# Mutations in a minibinder against D-lactate dehydrogenase

The target is D-lactate dehydrogenase from Mucilaginibacter.

Target sequence: MKAIAYNTEPFEKEFLAKANQKKHDITLIANPLSDDTINYAAGKEAAIVFTNDGISASFIEKLAGLGIKYIVTCCSETNAIDQEAAVIYGIKISTISTDLLQEKTDNALREIADQTIKNLDLWQQNKSTTKPTPLLKTYQ

Starting binder sequence: GYLLKIDASPYDFFFLYEYLKDKYWDDVLIYQPDYFVLEIEGNVTEEIIKKIVDDVRNSGVAKSISLYRINGDKLEKIL

Folding the sequences together gives this model.
Amino acid sequence: MKAIAYNTEPFEKEFLAKANQKKHDITLIANPLSDDTINYAAGKEAAIVFTNDGISASFIEKLAGLGIKYIVTCCSETNAIDQEAAVIYGIKISTISTDLLQEKTDNALREIADQTIKNLDLWQQNKSTTKPTPLLKTYQ
Amino acid sequence: GYLLKIDASPYDFFFLYEYLKDKYWDDVLIYQPDYFVLEIEGNVTEEIIKKIVDDVRNSGVAKSISLYRINGDKLEKIL
């Protein structure tokens, strides 16, 4: 899966790169997600946004327009990602606890990296499925 | 490993990062630890790092480059 990771610290990038071991094609940049950097997501399927600021409906629309289908983020409930916009534009979201991101211990950074890679693995596996899932999920 | 500082526009730097990451996928691990800097890790031979520097020079978009070898917590300027 092709992905871009925004607003990552040097040590976060190292843990993420080591956990990924080139399994996914992840571009790891220091720049935050903004109007000036959103176009770097062009040609990517997933965006990883390590910030507490949330992700607006406008940015979700723009990411979807660039081909993003998956987001891993660490938004608080107050600054949450716009989940309604994500549903409208067909984007799947996974949220990592902001408490882990704020700890900055080696164990916390490894856990964040492992969860991020696990989400990309699951989405890549589901993307490769050639048949729809049985209708049992329609009752949830 | 190595740090490669590239003095270029933001868009040209991003293009070079993506280009080098793709071209040297099987040889090295490349990521951006800071603005306008690439870190190059793995089994980086002198031959591979020279090819990377030459590719950046030959791109025509870098105003200057600086190369540092990482020795523990110290940097040795190579270029």
């Amino acid at each position: 899966m092709k992905a871009i990771a925004y607003n990552t610290e040097p040590f976060e990038k190292e843990f993420l790169a080591k956990a990924n071991q080139k399994k996914h094609d992840i571009t790891l940049i220091a720049n935050p997600l903004s109007d000036d950097t959103i176009n770097y997501a062009a040609g990517k399927e997933a965006a990883i946004v390590f910030t507490n600021d949330g992700i607006s409906a406008s940015f979700i629309e723009k990411l979807a327009g660039l081909g993003i289908k998956y987001i891993v983020t660490c938004c608080s409930e107050t600054n949450a990602i716009d989940q309604e916009a994500a549903v409208i534009y067909g984007i799947k979201i996974s949220t990592i606890s902001t408490d882990l991101l704020q700890e900055k211990t080696d164990n916390a950074l490894r856990e964040i990296a492992d969860q991020t890679i696990k989400n990309l693995d699951l989405w890549q596996q589901n993307k490769s499925t050639t048949k729809p899932t049985p209708l049992l999920k329609t009752y949830q | 490993g190595y740090l490669l500082k590239i003095d270029a526009s933001p868009y040209d730097f991003f293009f070079l990062y993506e280009y080098l990451k793709d071209k040297y996928w099987d040889d090295v691990l490349i990521y951006q630890p800071d603005y306008f800097v690439l870190e190059i890790e793995g089994n980086v031979t002198e031959e591979i790092i020279k090819k990377i520097v030459d590719d950046v020079r030959n791109s025509g978009v870098a105003k200057s480059i600086s190369l540092y070898r990482i020795n523990g917590d110290k940097l040795e300027k190579i270029l």

All structures and effects on binding described here are computed predictions, not measurements.

Trial 1. The binder mutations D22N and L75K together are predicted to boost binding greatly, and the variant becomes the working design. N22, in the first helix, grazes target D25, while position 75 makes no lasting contact before or after. Removing a negative charge near D25 may help, but neither mutation is tested alone. Elsewhere, binder Y31 gains a hydrogen bond to the target's T8 backbone and packing against P10 and I29, while binder F14 and Y17 give up some packing.

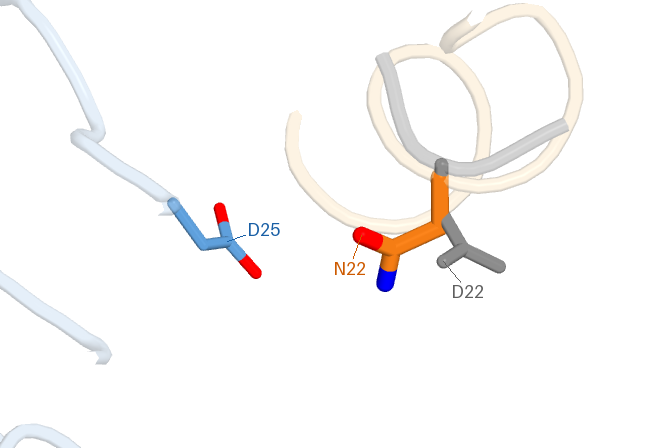
D22N near target D25, with the old side chain gray, the new one orange and target residues blue. These views use one predicted model apiece and draw its polar contacts as dashes; the discussion ignores those that don't recur across predictions.

Trial 2. With Q32R, the binder is far less likely to bind, by the model, and the mutation is dropped. Q32, in the second strand, pairs its backbone with target L28 and A30, packs against I29 and hydrogen-bonds to N31. The variant cannot be placed reliably on the target. A long, charged arginine may fit poorly where the two backbones meet.

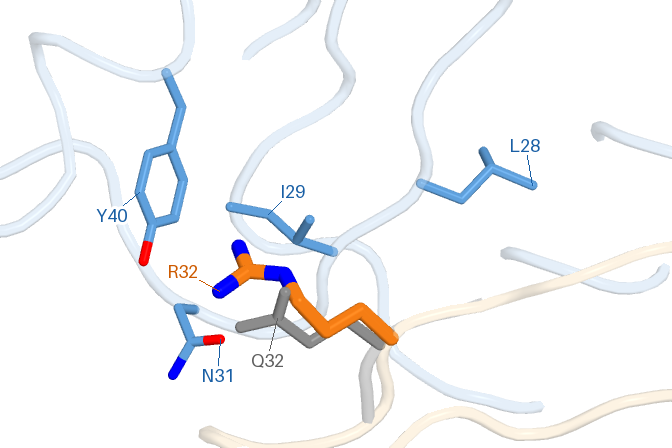
Q32R laid onto the earlier design's pose, with target L28, I29, N31 and Y40.

Trial 3. Combining Y31S and D34Y is predicted to diminish binding sharply, so neither is kept. Besides its bond to T8, binder Y31 lies against target P10, K13, L28, I29 and A30, whereas the loop residue D34 only brushes target N31. No dependable pose remains. Loss of the large ring is a plausible cause, although D34Y may contribute.

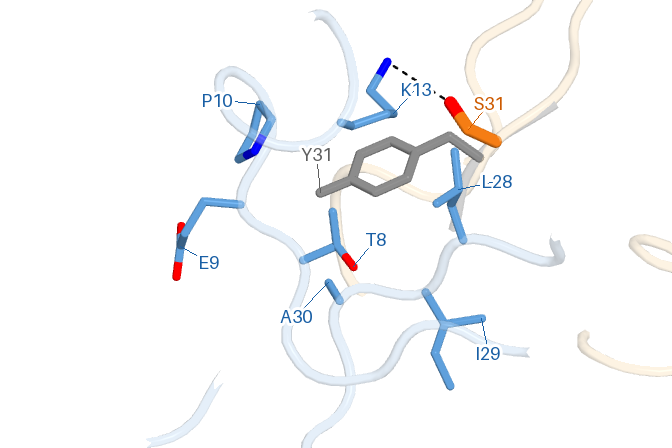
Y31S with target T8, E9, P10, K13, L28, I29 and A30.

Trial 4. I30L makes the binder more likely to bind, by the model, and joins the working design. Isoleucine and leucine alike make only marginal contact with target L28 from this position in the second strand, so the contacts do not explain the gain.

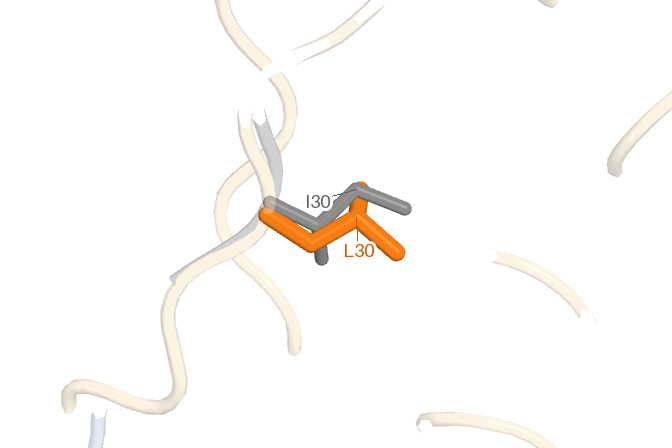
I30L, with no target residue close enough to be drawn.

Trial 5. D34N is predicted to diminish binding and is set aside. Either side chain just reaches target N31, but the hydrogen bond from binder Q32 to N31 disappears. The aspartate may help hold the loop in a shape that supports this neighboring bond.

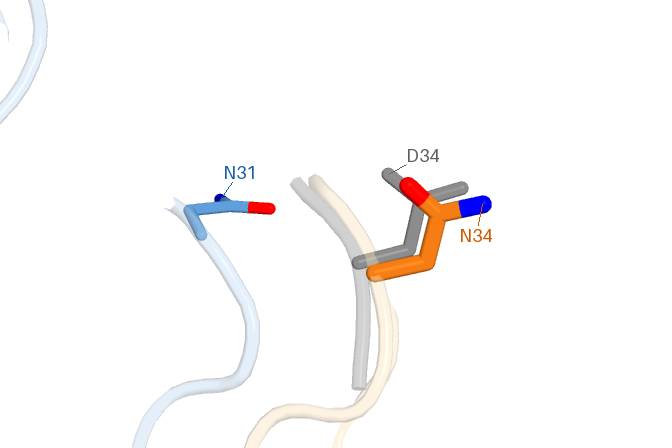
D34N beside target N31.

Trial 6. K21L leaves the binder much less likely to bind, by the model, and lysine stays. From the first helix, K21 forms a salt bridge with target D25 and rests against T27. Leucine offers hydrocarbon for packing but cannot pair with an acid, which may be why the model finds no convincing pose.

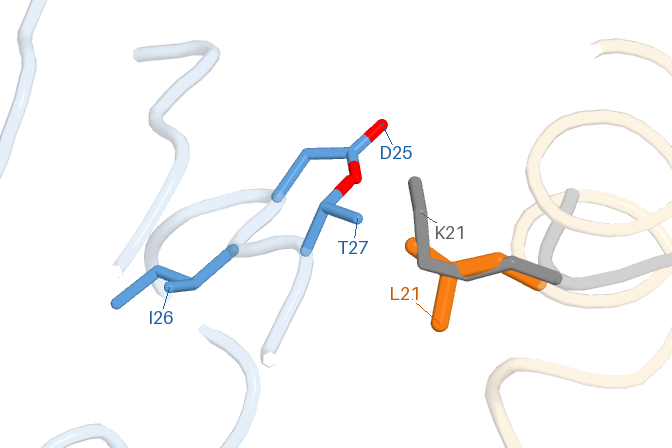
K21L with target D25, I26 and T27.

Trial 7. F14Y leaves predicted binding about unchanged and is not adopted. In the first helix, F14 packs against target I4, T27 and Y40. Tyrosine retains only the Y40 packing and adds a hydrogen bond to that residue's backbone. The new bond and the lost packing appear to offset each other.

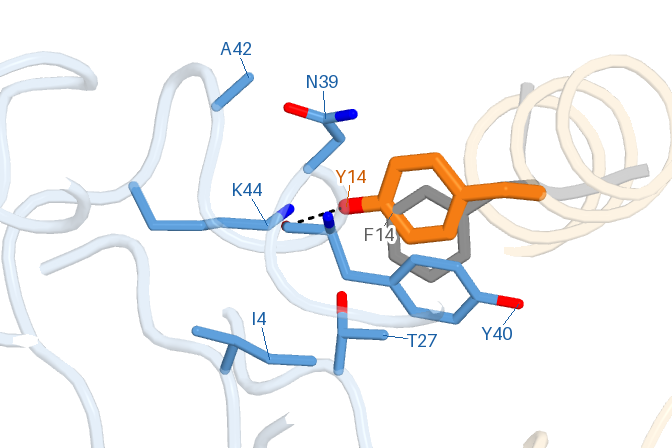
F14Y with target I4, T27, N39, Y40, A42 and K44.

Trial 8. P10Q is predicted to boost binding and is carried into the working design. The proline, in the binder's first helix, scarcely reaches target Y40. Glutamine packs against Y40 and hydrogen-bonds both to it and to the backbone of target D36. Its longer reach and polar amide seem to engage groups that proline leaves unused.

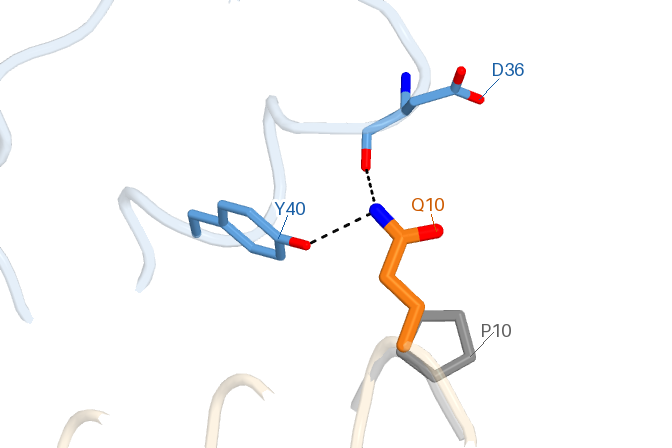
P10Q with target D36 and Y40.

Trial 9. With F14L, the binder is about as likely to bind as before, by the model, and phenylalanine is retained. Leucine keeps the contact with target Y40 but loses T27. Binder Q32 takes over from Q10 in bonding to and packing against Y40, and binder Y31 gains packing on target T8. Position 14 apparently does not require an aromatic ring, perhaps because other contacts compensate.

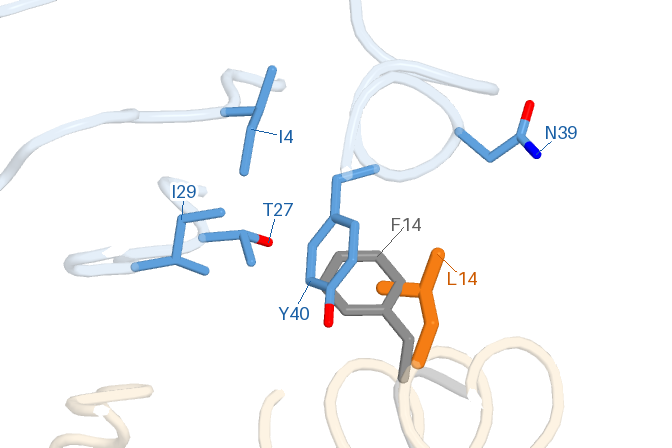
F14L with target I4, T27, I29, N39 and Y40.

Trial 10. Y31P is predicted to diminish binding severely and is discarded. The complex no longer has a reliable pose. Proline can supply neither the tyrosine's broad packing nor its hydrogen bond to target T8. Lacking a backbone NH, it may also disturb the binder's strand beside the pairing made by Q32.

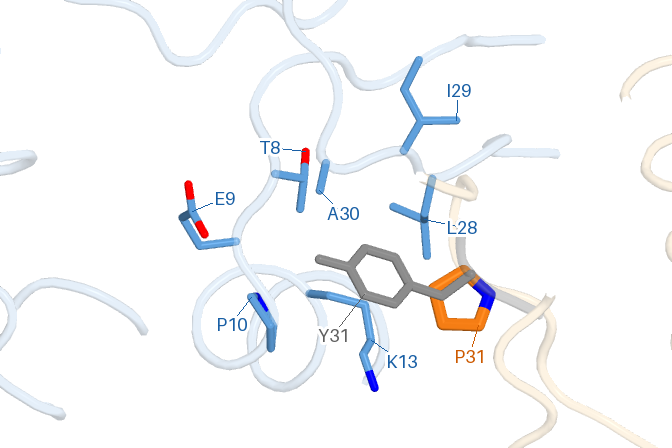
Y31P laid onto the earlier design's pose, with target T8, E9, P10, K13, L28, I29 and A30.

Trial 11. Y31F with Y35A makes binding far less likely, by the model, and both tyrosines stay. Phenylalanine preserves the ring at 31 but lacks the hydroxyl for bonding to target T8. Alanine removes the loop ring that lies against target N31 and T37. The pose becomes uncertain, and either loss could be responsible, so this trial does not establish that the hydroxyl is essential.

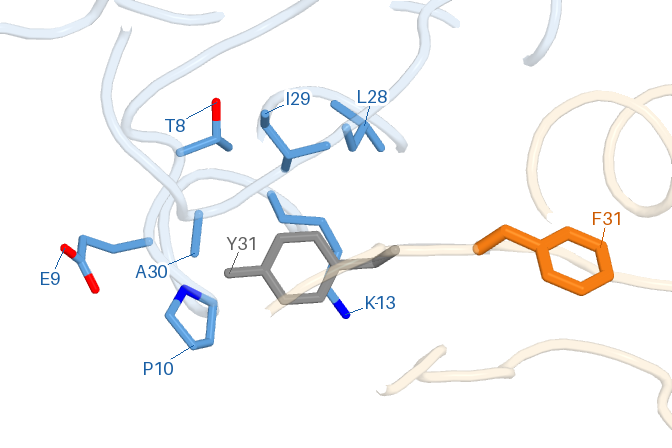
Y31F laid onto the earlier design's pose, with target T8, E9, P10, K13, L28, I29 and A30.

Trial 12. Y31K is predicted to diminish binding greatly and is not kept. Again the binder has no trustworthy placement. Lysine is long, but it lacks a flat face and would bring positive charge near target K13. Taken together, the substitutions at 31 suggest that this site favors tyrosine's combination of a broad ring and a hydrogen-bonding tip.

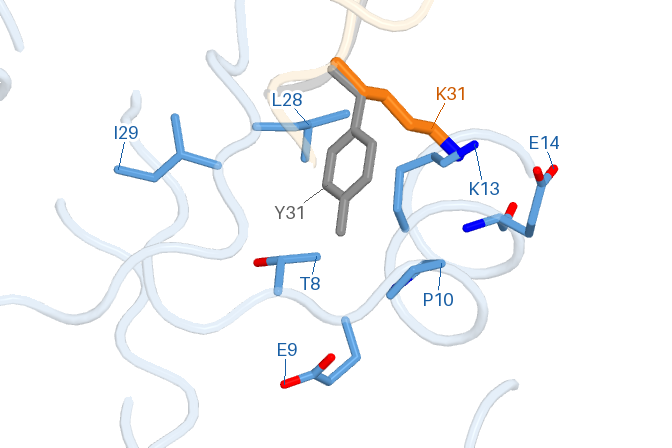
Y31K laid onto the earlier design's pose, with target T8, E9, P10, K13, E14, L28 and I29.

Trial 13. A binder carrying E39R is far less likely to bind, by the model, so the working design stands. E39, in the third strand, forms a salt bridge with target K13, despite the like charge of target E14 nearby. Arginine makes no lasting contact, and the pose shifts. Binder F14 and Y17 gain packing on target I29, but binder Q10 loses its bond to D36 and its packing on Y40. The salt bridge probably helps set the binder's orientation.

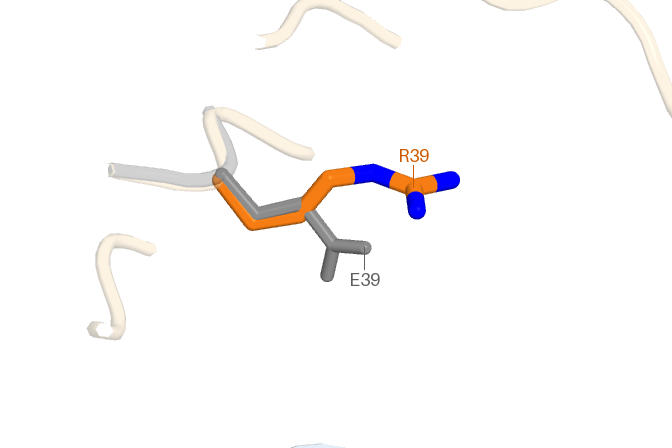
E39R, with the old binder laid onto the new pose and no target residue close enough to be drawn.

Trial 14. The pair L29E and Y35T is predicted to diminish binding and is left out. In the second strand, position 29 trades packing on target A17 for a salt bridge with K22. Position 35 trades packing on target N31 and T37 for a hydrogen bond to N31, and binder Y31 loses contact with target A30. The new polar bonds apparently do not repay the lost packing, though the two mutations' effects cannot be separated.

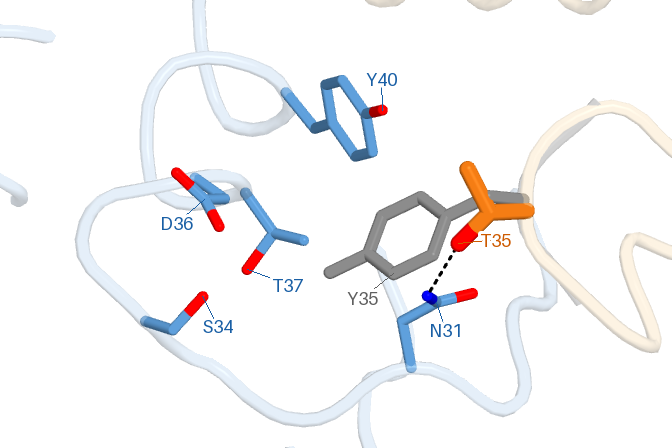
Y35T with target N31, S34, D36, T37 and Y40.

Trial 15. P33L makes the binder much less likely to bind, by the model, and proline remains. This loop residue only skims target A30, yet the variant has no well-defined pose. So small a contact does not explain the loss. Proline's rigidity may position the adjacent Q32 and Y31, or leucine may crowd the interface.

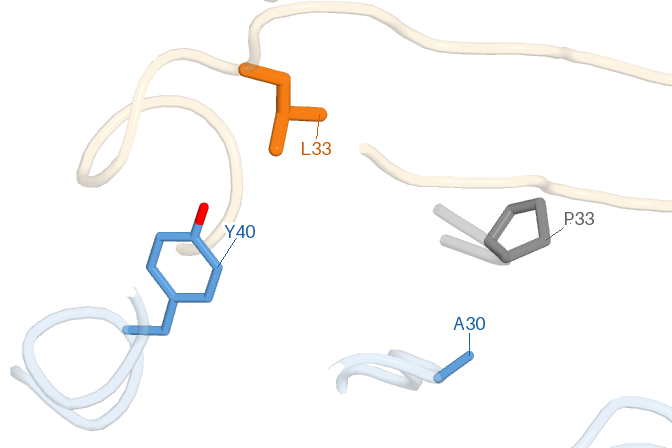
P33L laid onto the earlier design's pose, with target A30 and Y40.

Trial 16. Together, L29D and E39A are predicted to diminish binding sharply, and neither is adopted. D29 exchanges packing on target A17 for a salt bridge with K22, while A39 gives up the bridge to target K13. Binder Y17 and F14 gain packing, but Q10 loses the same contacts as with E39R. This repetition points toward the missing glutamate, although L29D may share the responsibility.

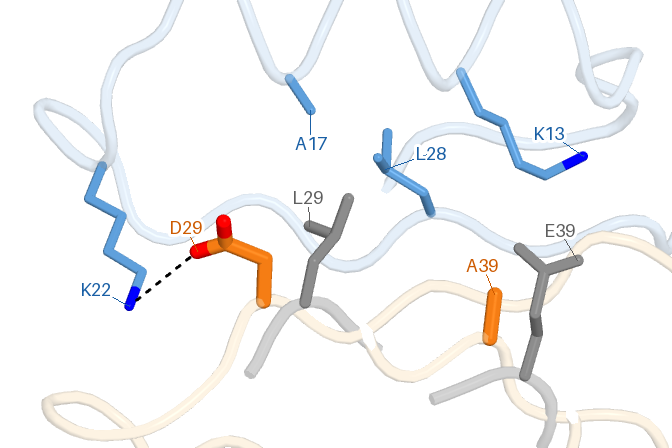
L29D and E39A with target K13, A17, K22 and L28.

The best design overall is the working design from trial 8, which carries P10Q, D22N, I30L and L75K. It is far more likely to bind than the starting design, by the model, and its interface is predicted with confidence.

Final binder sequence: GYLLKIDASQYDFFFLYEYLKNKYWDDVLLYQPDYFVLEIEGNVTEEIIKKIVDDVRNSGVAKSISLYRINGDKKEKIL

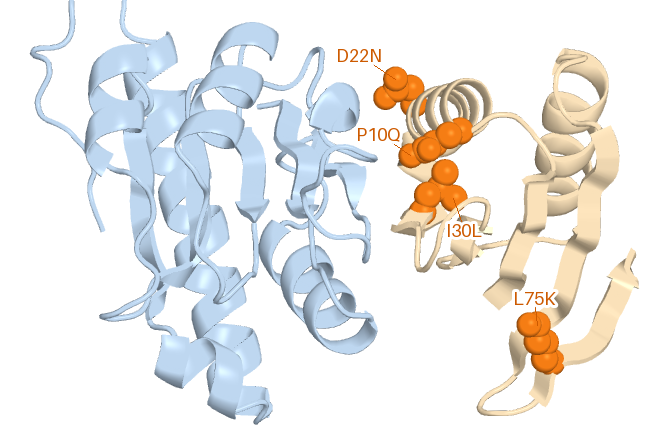
The final complex, with the target pale blue, the binder pale orange and side chains that differ from the start as orange spheres.

Against this target, the predictions favor a binder strand that pairs with the target backbone at L28 and A30. On that strand they favor glutamine at 32 and tyrosine at 31, whose ring covers target P10, K13 and L28 to A30 while its hydroxyl can reach the T8 backbone. Around these, they favor retaining leucine at 29 against target A17, and proline, aspartate and tyrosine at 33 to 35, although positions 29 and 35 are changed only in pairs.

On the binder's helix, the model prefers glutamine at 10 to reach target D36 and Y40, and accepts phenylalanine, tyrosine or leucine at 14. Binder Y17, E18 and W25 also contact the target, but are untested. The favored charges are positive at binder 21, opposite target D25, and negative at binder 39, opposite target K13. The predictions weigh against removing those charges, putting long basic side chains at 31 or 32, altering the loop proline, or giving up established packing for new polar bonds.